# Fitting a nanobody to a Rhizobiaceae CVNH domain

This site on a CVNH domain-containing protein from Rhizobiaceae mixes acidic loops with strands bearing aromatic and other nonpolar side chains. The problem for a binder is to cover that surface without stripping water from charged groups it cannot pair. All structures and outcomes here are computed, and none is measured.

Target sequence: MRSLALFAACGCVSGVSIAAPTFLDGAYGNAEGCIYAKTGESSGADAFFLLNDEGITTATAYCQFEGTAAKTASGFSIRTRCDAEGEVGPKETVALDRSAMGYTIRFNDGTTWGPLSQCRR

Starting nanobody: QVQLQESGGGLVQPGGSLRLSCAASGFFFPLYAMYWVRQAPEKGLEWVSTITPRGGKTYYKDSVKGRFTVSRDNAKNTLYLQMNSLKPEDAAQYYCAKTLEVDLLLGTVILSRGQGTQVTVSS

This is the structural model for those sequences.
Amino acid sequence: MRSLALFAACGCVSGVSIAAPTFLDGAYGNAEGCIYAKTGESSGADAFFLLNDEGITTATAYCQFEGTAAKTASGFSIRTRCDAEGEVGPKETVALDRSAMGYTIRFNDGTTWGPLSQCRR
Amino acid sequence: QVQLQESGGGLVQPGGSLRLSCAASGFFFPLYAMYWVRQAPEKGLEWVSTITPRGGKTYYKDSVKGRFTVSRDNAKNTLYLQMNSLKPEDAAQYYCAKTLEVDLLLGTVILSRGQGTQVTVSS
Repeated sequence: MRSLALFAACGCVSGVSIAAPTFLDGAYGNAEGCIYAKTGESSGADAFFLLNDEGITTATAYCQFEGTAAKTASGFSIRTRCDAEGEVGPKETVALDRSAMGYTIRFNDGTTWGPLSQCRR
Repeated sequence: QVQLQESGGGLVQPGGSLRLSCAASGFFFPLYAMYWVRQAPEKGLEWVSTITPRGGKTYYKDSVKGRFTVSRDNAKNTLYLQMNSLKPEDAAQYYCAKTLEVDLLLGTVILSRGQGTQVTVSS
């Protein structure tokens, strides 16, 4: 019987993070976003887009998903709020439209980014 | 509703300077790269400058590099173009623009622009 008593002090993680609901089958991005997803390091590129179950990450902003994704005919819709440079944006529902090429993100004002290809491991 | 309002155009002599402003509203301004484009009579739209969402990188058409400076103030939702050493070929209607569609497969963008401000350079 192995005891892990010594690691109990190292495992004193008091703030258990609430796991984000999973509804995607992985991370999606352009080349730069997928490099970040794999390495944790940004290349410094301005065309940096990463989409995962937790939200949308760009060079300047993080758009956190809130609540449960609703399935649509073309993919999902989900509530989000973007934060950039100390400014909090309005909440909005975004569409995540699936195609053979991956997902395209569509905002309320009609703006689209994509397609974002599935990132490899 | 996306709104982009350009101002600061006018008449200058060659070698003069102007500072254009663009007031943005109806979208989360810090999320987007912003563009200056221009159109001279009987010509198509011409790209002039791009600034990244954070303002850390700027890009210029070769013919304006060193003379024009793009900047932004995200707290004021405002985009700027400082134009120095103006030449007759710089005369145009100037527009600020926001991306409407970023096509990452084709590497192209479609822009939404304001009404523009006129820059006239007298010879």

Numbering runs sequentially along each chain, not by an antibody scheme. Each design is built on and compared with the best so far, the incumbent.

## CDR1, CDR2 and the start of CDR3

The first design combines L31F and K57T. Leu31 in CDR1 rests against target Cys82, Phe107 and Trp113, while Lys57 in CDR2 grazes target Gly44 and Asp46. The model says the pair weakens the interface. No reliable pose emerges. Phenylalanine may be too bulky here, but the two changes cannot be separated.

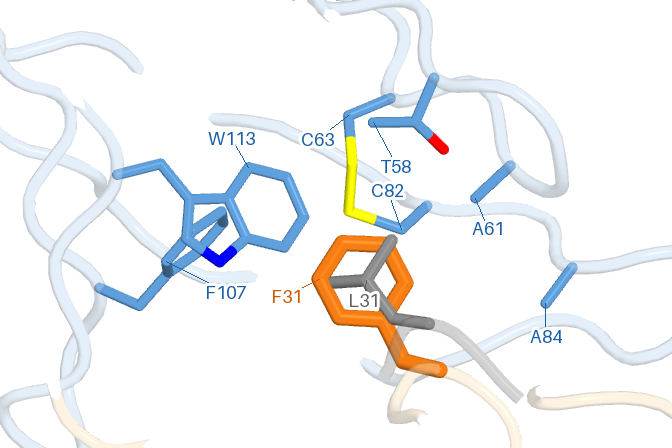
L31F, with the old side chain gray, the new one orange, and target residues including Cys82, Phe107 and Trp113 blue. These views use one predicted model apiece and draw its polar contacts as dashes; the text goes by what most predictions agree on, which may be fewer bonds.

T99P replaces a CDR3 threonine that only brushes target Thr111. The predicted effect on binding is strongly favorable, and this becomes the incumbent. Proline makes the same faint contact, so contacts do not explain the gain. It may suit the loop's bound shape better than threonine does.

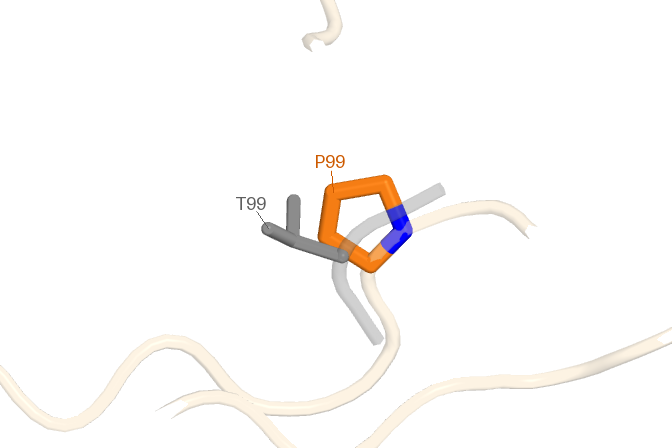
T99P, with no target residue near enough to draw.

## Around the target's Thr111 to Leu116 segment

D103I changes a CDR3 aspartate lying lightly against target Gly114 and Pro115. The modelled interaction suffers. Isoleucine keeps only a glancing contact with Gly114, so it probably trades a well-solvated charge for a greasy group with little to cover.

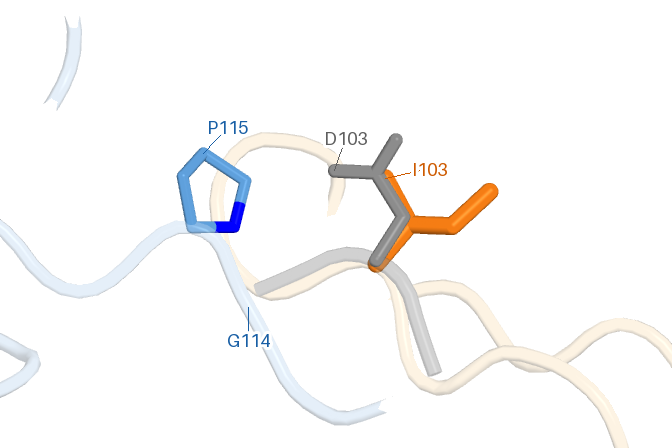
D103I beside target Gly114 and Pro115.

Y32R comes with K57Y. In the incumbent, Tyr32 in CDR1 leans on target Thr111 and Trp113, and Lys57 forms a salt bridge with target Asp46. Weaker binding is computed for the pair. Arg32 contacts target Phe107 and Thr111 and pairs with Asp109 but leaves Trp113, which binder Leu104 now touches. Tyr57 hardly reaches Asp46. The new salt bridge apparently fails to repay the losses, though either change could be responsible.

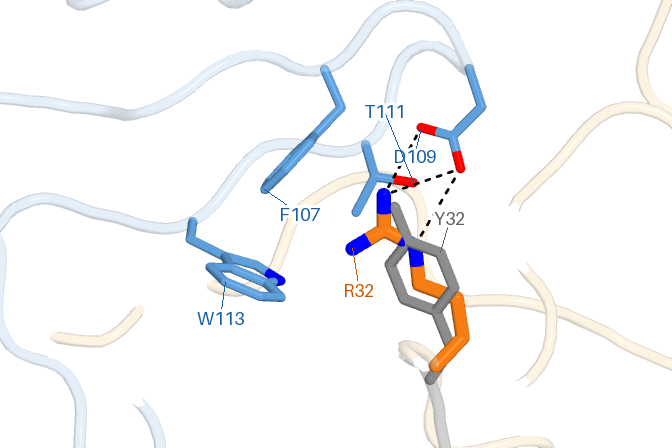
Y32R among target Phe107, Asp109, Thr111 and Trp113.

V102L enlarges a CDR3 valine that touches target Trp113 and makes backbone hydrogen bonds to Thr112 and Gly114. This binder is predicted to engage about as tightly as the incumbent, so valine stays. Leucine keeps those interactions and adds target Phe49. The backbone pairing, common to both, probably matters more than the extra carbon.

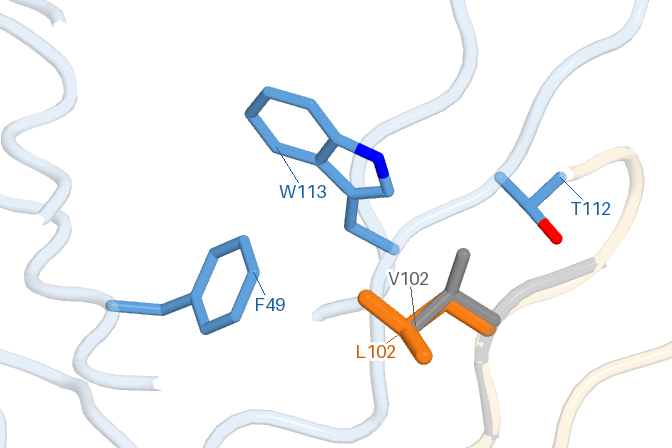
V102L with target Phe49, Thr112 and Trp113.

L31Y and L104S replace two leucines. Leu31 sits against target Cys82, Phe107 and Trp113. Leu104 in CDR3 covers target Phe49, Gly114 and Leu116, with a backbone hydrogen bond to Gly114. Against the incumbent, the predicted effect is a large reduction in binding. There is no trustworthy pose to inspect. Tyrosine may crowd one nonpolar patch while serine leaves the other bare, but their shares are unknown.

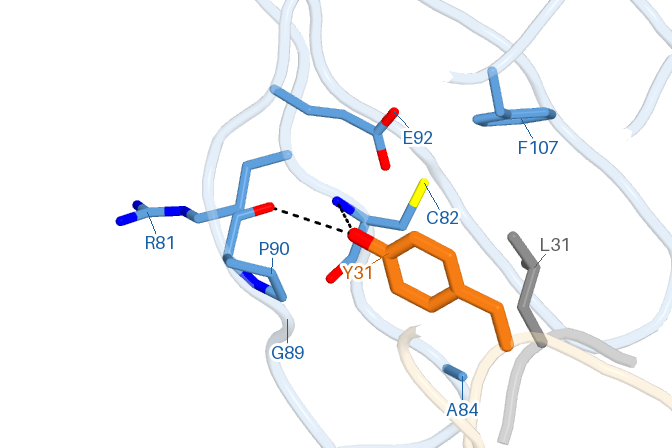
L31Y with target residues including Cys82, Ala84, Pro90 and Phe107.

## CDR2 and the middle of CDR3

G56D adds a carboxylate at a CDR2 position with no stable target contact. The model says it strengthens the interface, and it is carried forward. Asp56 has no steady partner either, although binder Pro30 gains contact with target Ala84. Any benefit is presumably indirect.

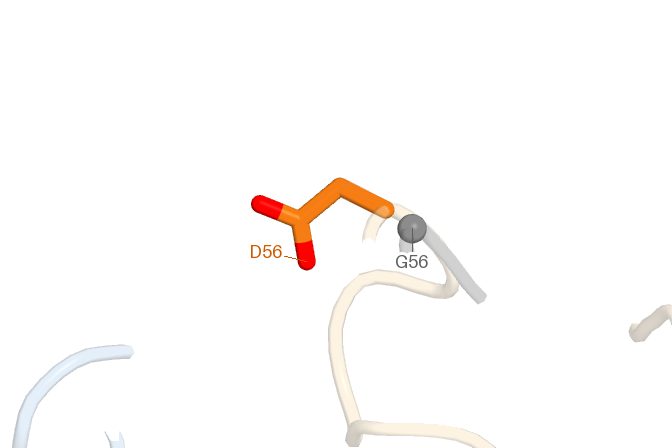
G56D, with no target residue within drawing range.

L104D puts a charge where leucine meets target Phe49 and Leu116 and pairs with the Gly114 backbone. The predicted interaction suffers badly. Aspartate gives up all of these and hydrogen-bonds to target Asn30. Binder Val102 picks up Phe49, while binder Phe27 loses its contact, and Tyr32 its hydrogen bond, with target Asp109. Burying a carboxylate is costly, and a need for nonpolar bulk here would also fit the serine design.

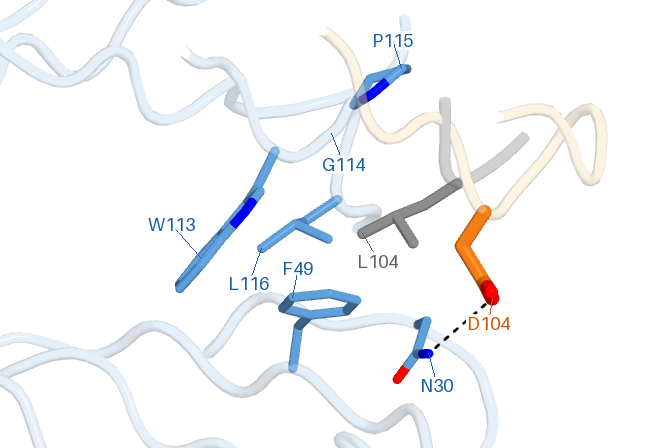
L104D with target residues including Asn30, Phe49, Gly114 and Leu116.

T52I and Y59S both lie in CDR2 near target Asp46, which Thr52 skims and Tyr59 hydrogen-bonds. Their computed effect on binding is favorable, and both join the incumbent. Ile52 still only skims Asp46, Ser59 makes no lasting contact, and binder Lys57 loses its packing against Asp46. These contacts do not account for the gain, and neither change can be credited alone.

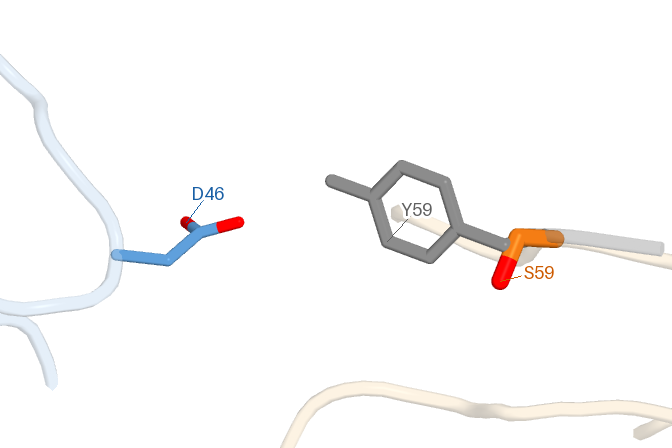
Y59S near target Asp46.

G107D replaces a CDR3 glycine that has no consistent contact with the target. The modelled interaction is essentially unaffected, and glycine stays. The aspartate also finds no partner and probably remains in water.

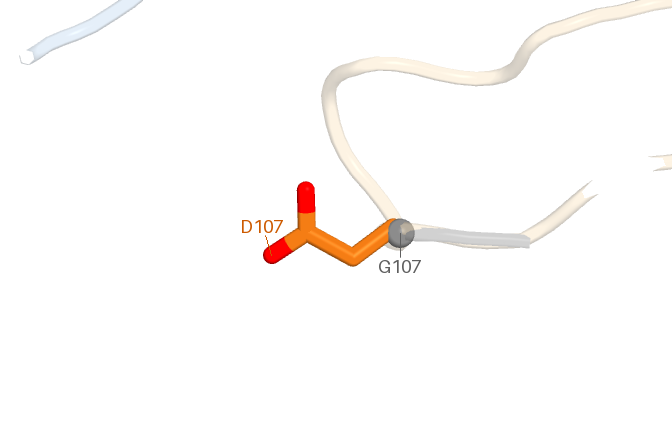
G107D, with no target residue close enough to show.

## CDR1 and the acidic loops

F28S removes a CDR1 ring that spreads across target Cys82, Ala84 and the loop from Glu87 to Pro90. Much weaker binding is computed. Serine holds none of these contacts, and binder Leu31 shifts from Cys82 to Ala84. A small hydroxyl side chain presumably cannot replace the broad surface that the ring buries.

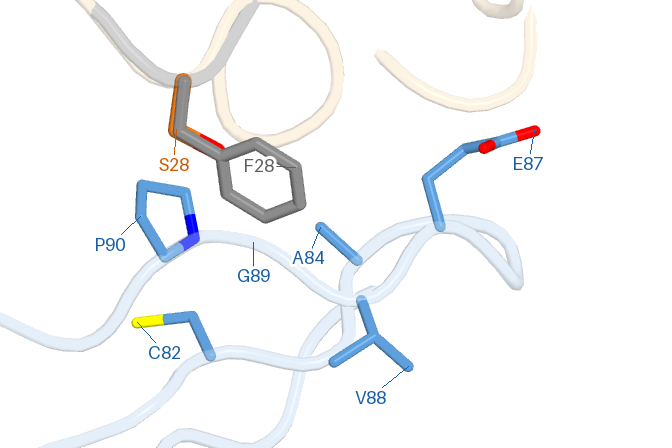
F28S facing target Cys82, Ala84 and Glu87 through Pro90.

G26K puts a positive charge where glycine just reaches target Asp109. The variant is expected to engage about as tightly as the incumbent and is not kept. Lys26 finds no steady contact, though binder Val2 now touches Asp109 and Lys57 sits against target Asp46. A nearby acid does not guarantee a salt bridge, perhaps because a flexible lysine is well served by water.

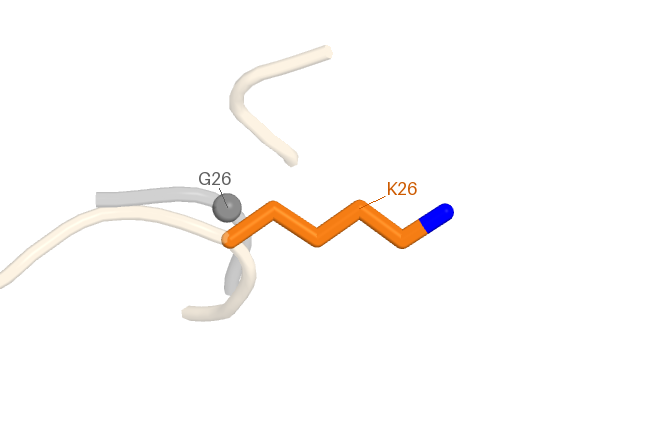
G26K, with no target residue near enough to appear.

F27Y adds a hydroxyl to a ring resting on target Asp109. Judged against the incumbent, the predicted effect is neutral, so Phe27 remains. Tyrosine makes the same contact, suggesting that the hydroxyl adds little.

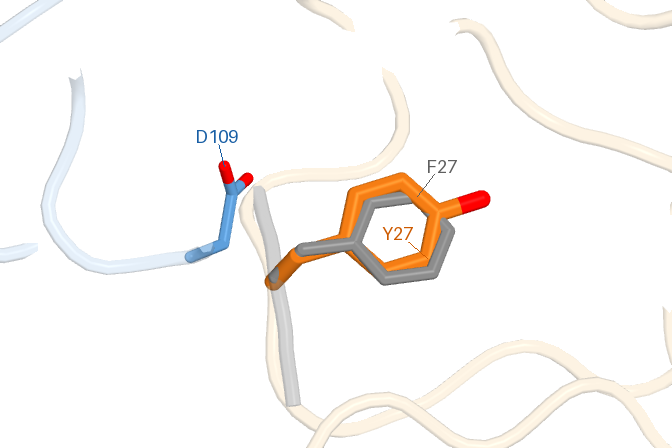
F27Y against target Asp109.

## CDR3 and neighboring Tyr32

D103T is paired with L105Y. Asp103 lightly touches target Gly114 and Pro115, and Leu105 lies on target Met101 and Pro115. The model says the pair weakens the interface. Tyr105 keeps both partners, Thr103 grazes only Gly114, and binder Val2 gains target Asp109. Like isoleucine earlier, threonine removes the charge and branches near the backbone, which may be the shared problem, but the tyrosine could also be at fault.

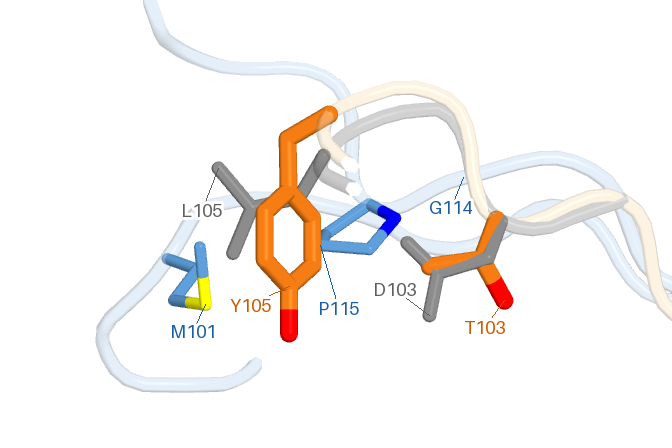
L105Y and D103T with target Met101, Gly114 and Pro115.

P99E replaces the proline at the edge of target Thr111. The computed effect on binding is neutral, and proline stays. Glu99 hydrogen-bonds to target Trp113, binder Tyr32 adds packing against target Asp109, and binder Arg54 reaches target Thr60 and the Ala59 backbone. These gains may offset lost rigidity, or the earlier improvement may come mostly from removing threonine.

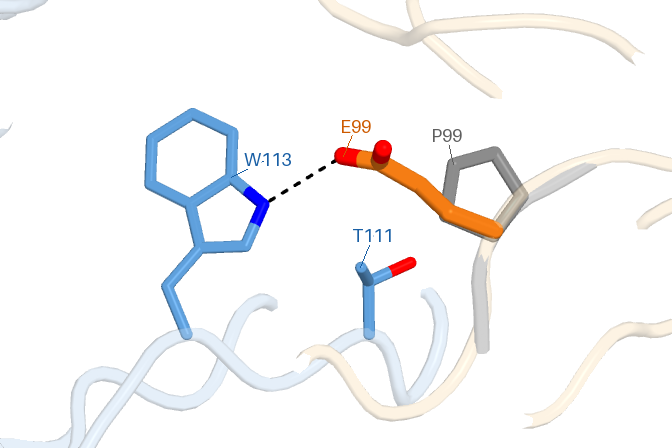
P99E beside target Thr111 and Trp113.

Y32F deletes the hydroxyl from a tyrosine that hydrogen-bonds to target Asp109 and lies against Thr111 and Trp113. The predicted interaction is about the same, so Tyr32 is retained. Phenylalanine loses the hydrogen bond but keeps both ring contacts, and binder Leu104 gains Trp113. The ring seems to be the useful part.

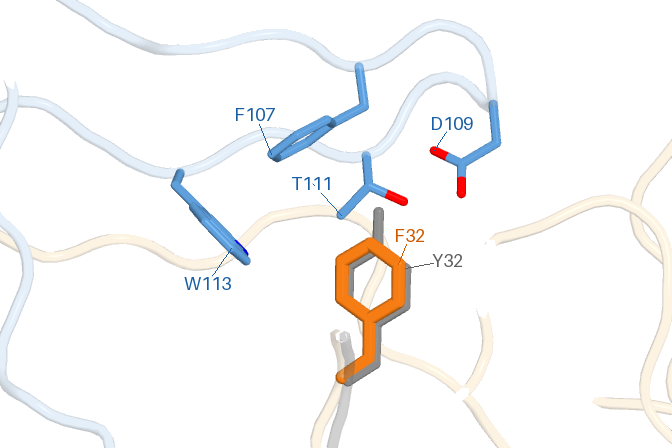
Y32F among target Phe107, Asp109, Thr111 and Trp113.

## The interface as a whole

The best design carries T52I, G56D, Y59S and T99P, and its predicted binding is far better than that of the start.

Final nanobody: QVQLQESGGGLVQPGGSLRLSCAASGFFFPLYAMYWVRQAPEKGLEWVSTIIPRGDKTSYKDSVKGRFTVSRDNAKNTLYLQMNSLKPEDAAQYYCAKPLEVDLLLGTVILSRGQGTQVTVSS

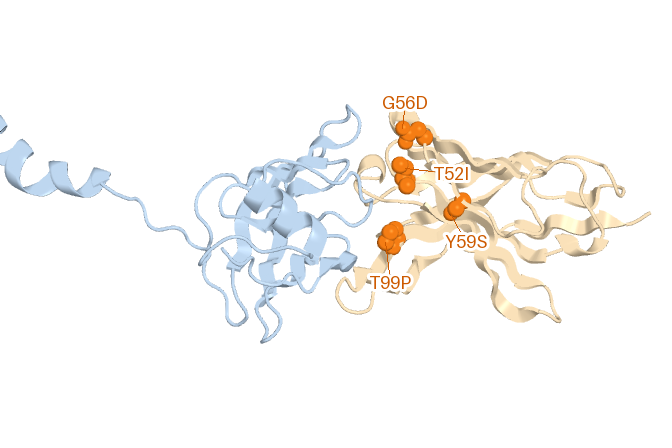
The final complex, with the target pale blue, the binder pale orange and the changed side chains as orange spheres.

The predictions favor nonpolar anchors in both CDR1 and CDR3. The clearest are the binder's aromatic Phe28, over the target's Cys82 to Pro90 region, and aliphatic Leu104, on target Phe49 and Leu116. Leucine also looks preferable to an aromatic at binder positions 31 and 105, although that evidence comes only from paired changes. Binder Leu100, Val102 and Leu104 pair their backbones with target Thr112 and Gly114, and binder Arg54 and Lys57 make salt bridges to target Glu85 and Asp46, respectively.

Elsewhere in the binder, the predictions accept phenylalanine or tyrosine at 27 and 32, and valine or leucine at 102. They favor proline or glutamate at 99, aspartate at 56 and 103, and Ile52 together with Ser59. They argue against making position 103 greasy and, most strongly, against small polar or charged replacements for the anchors.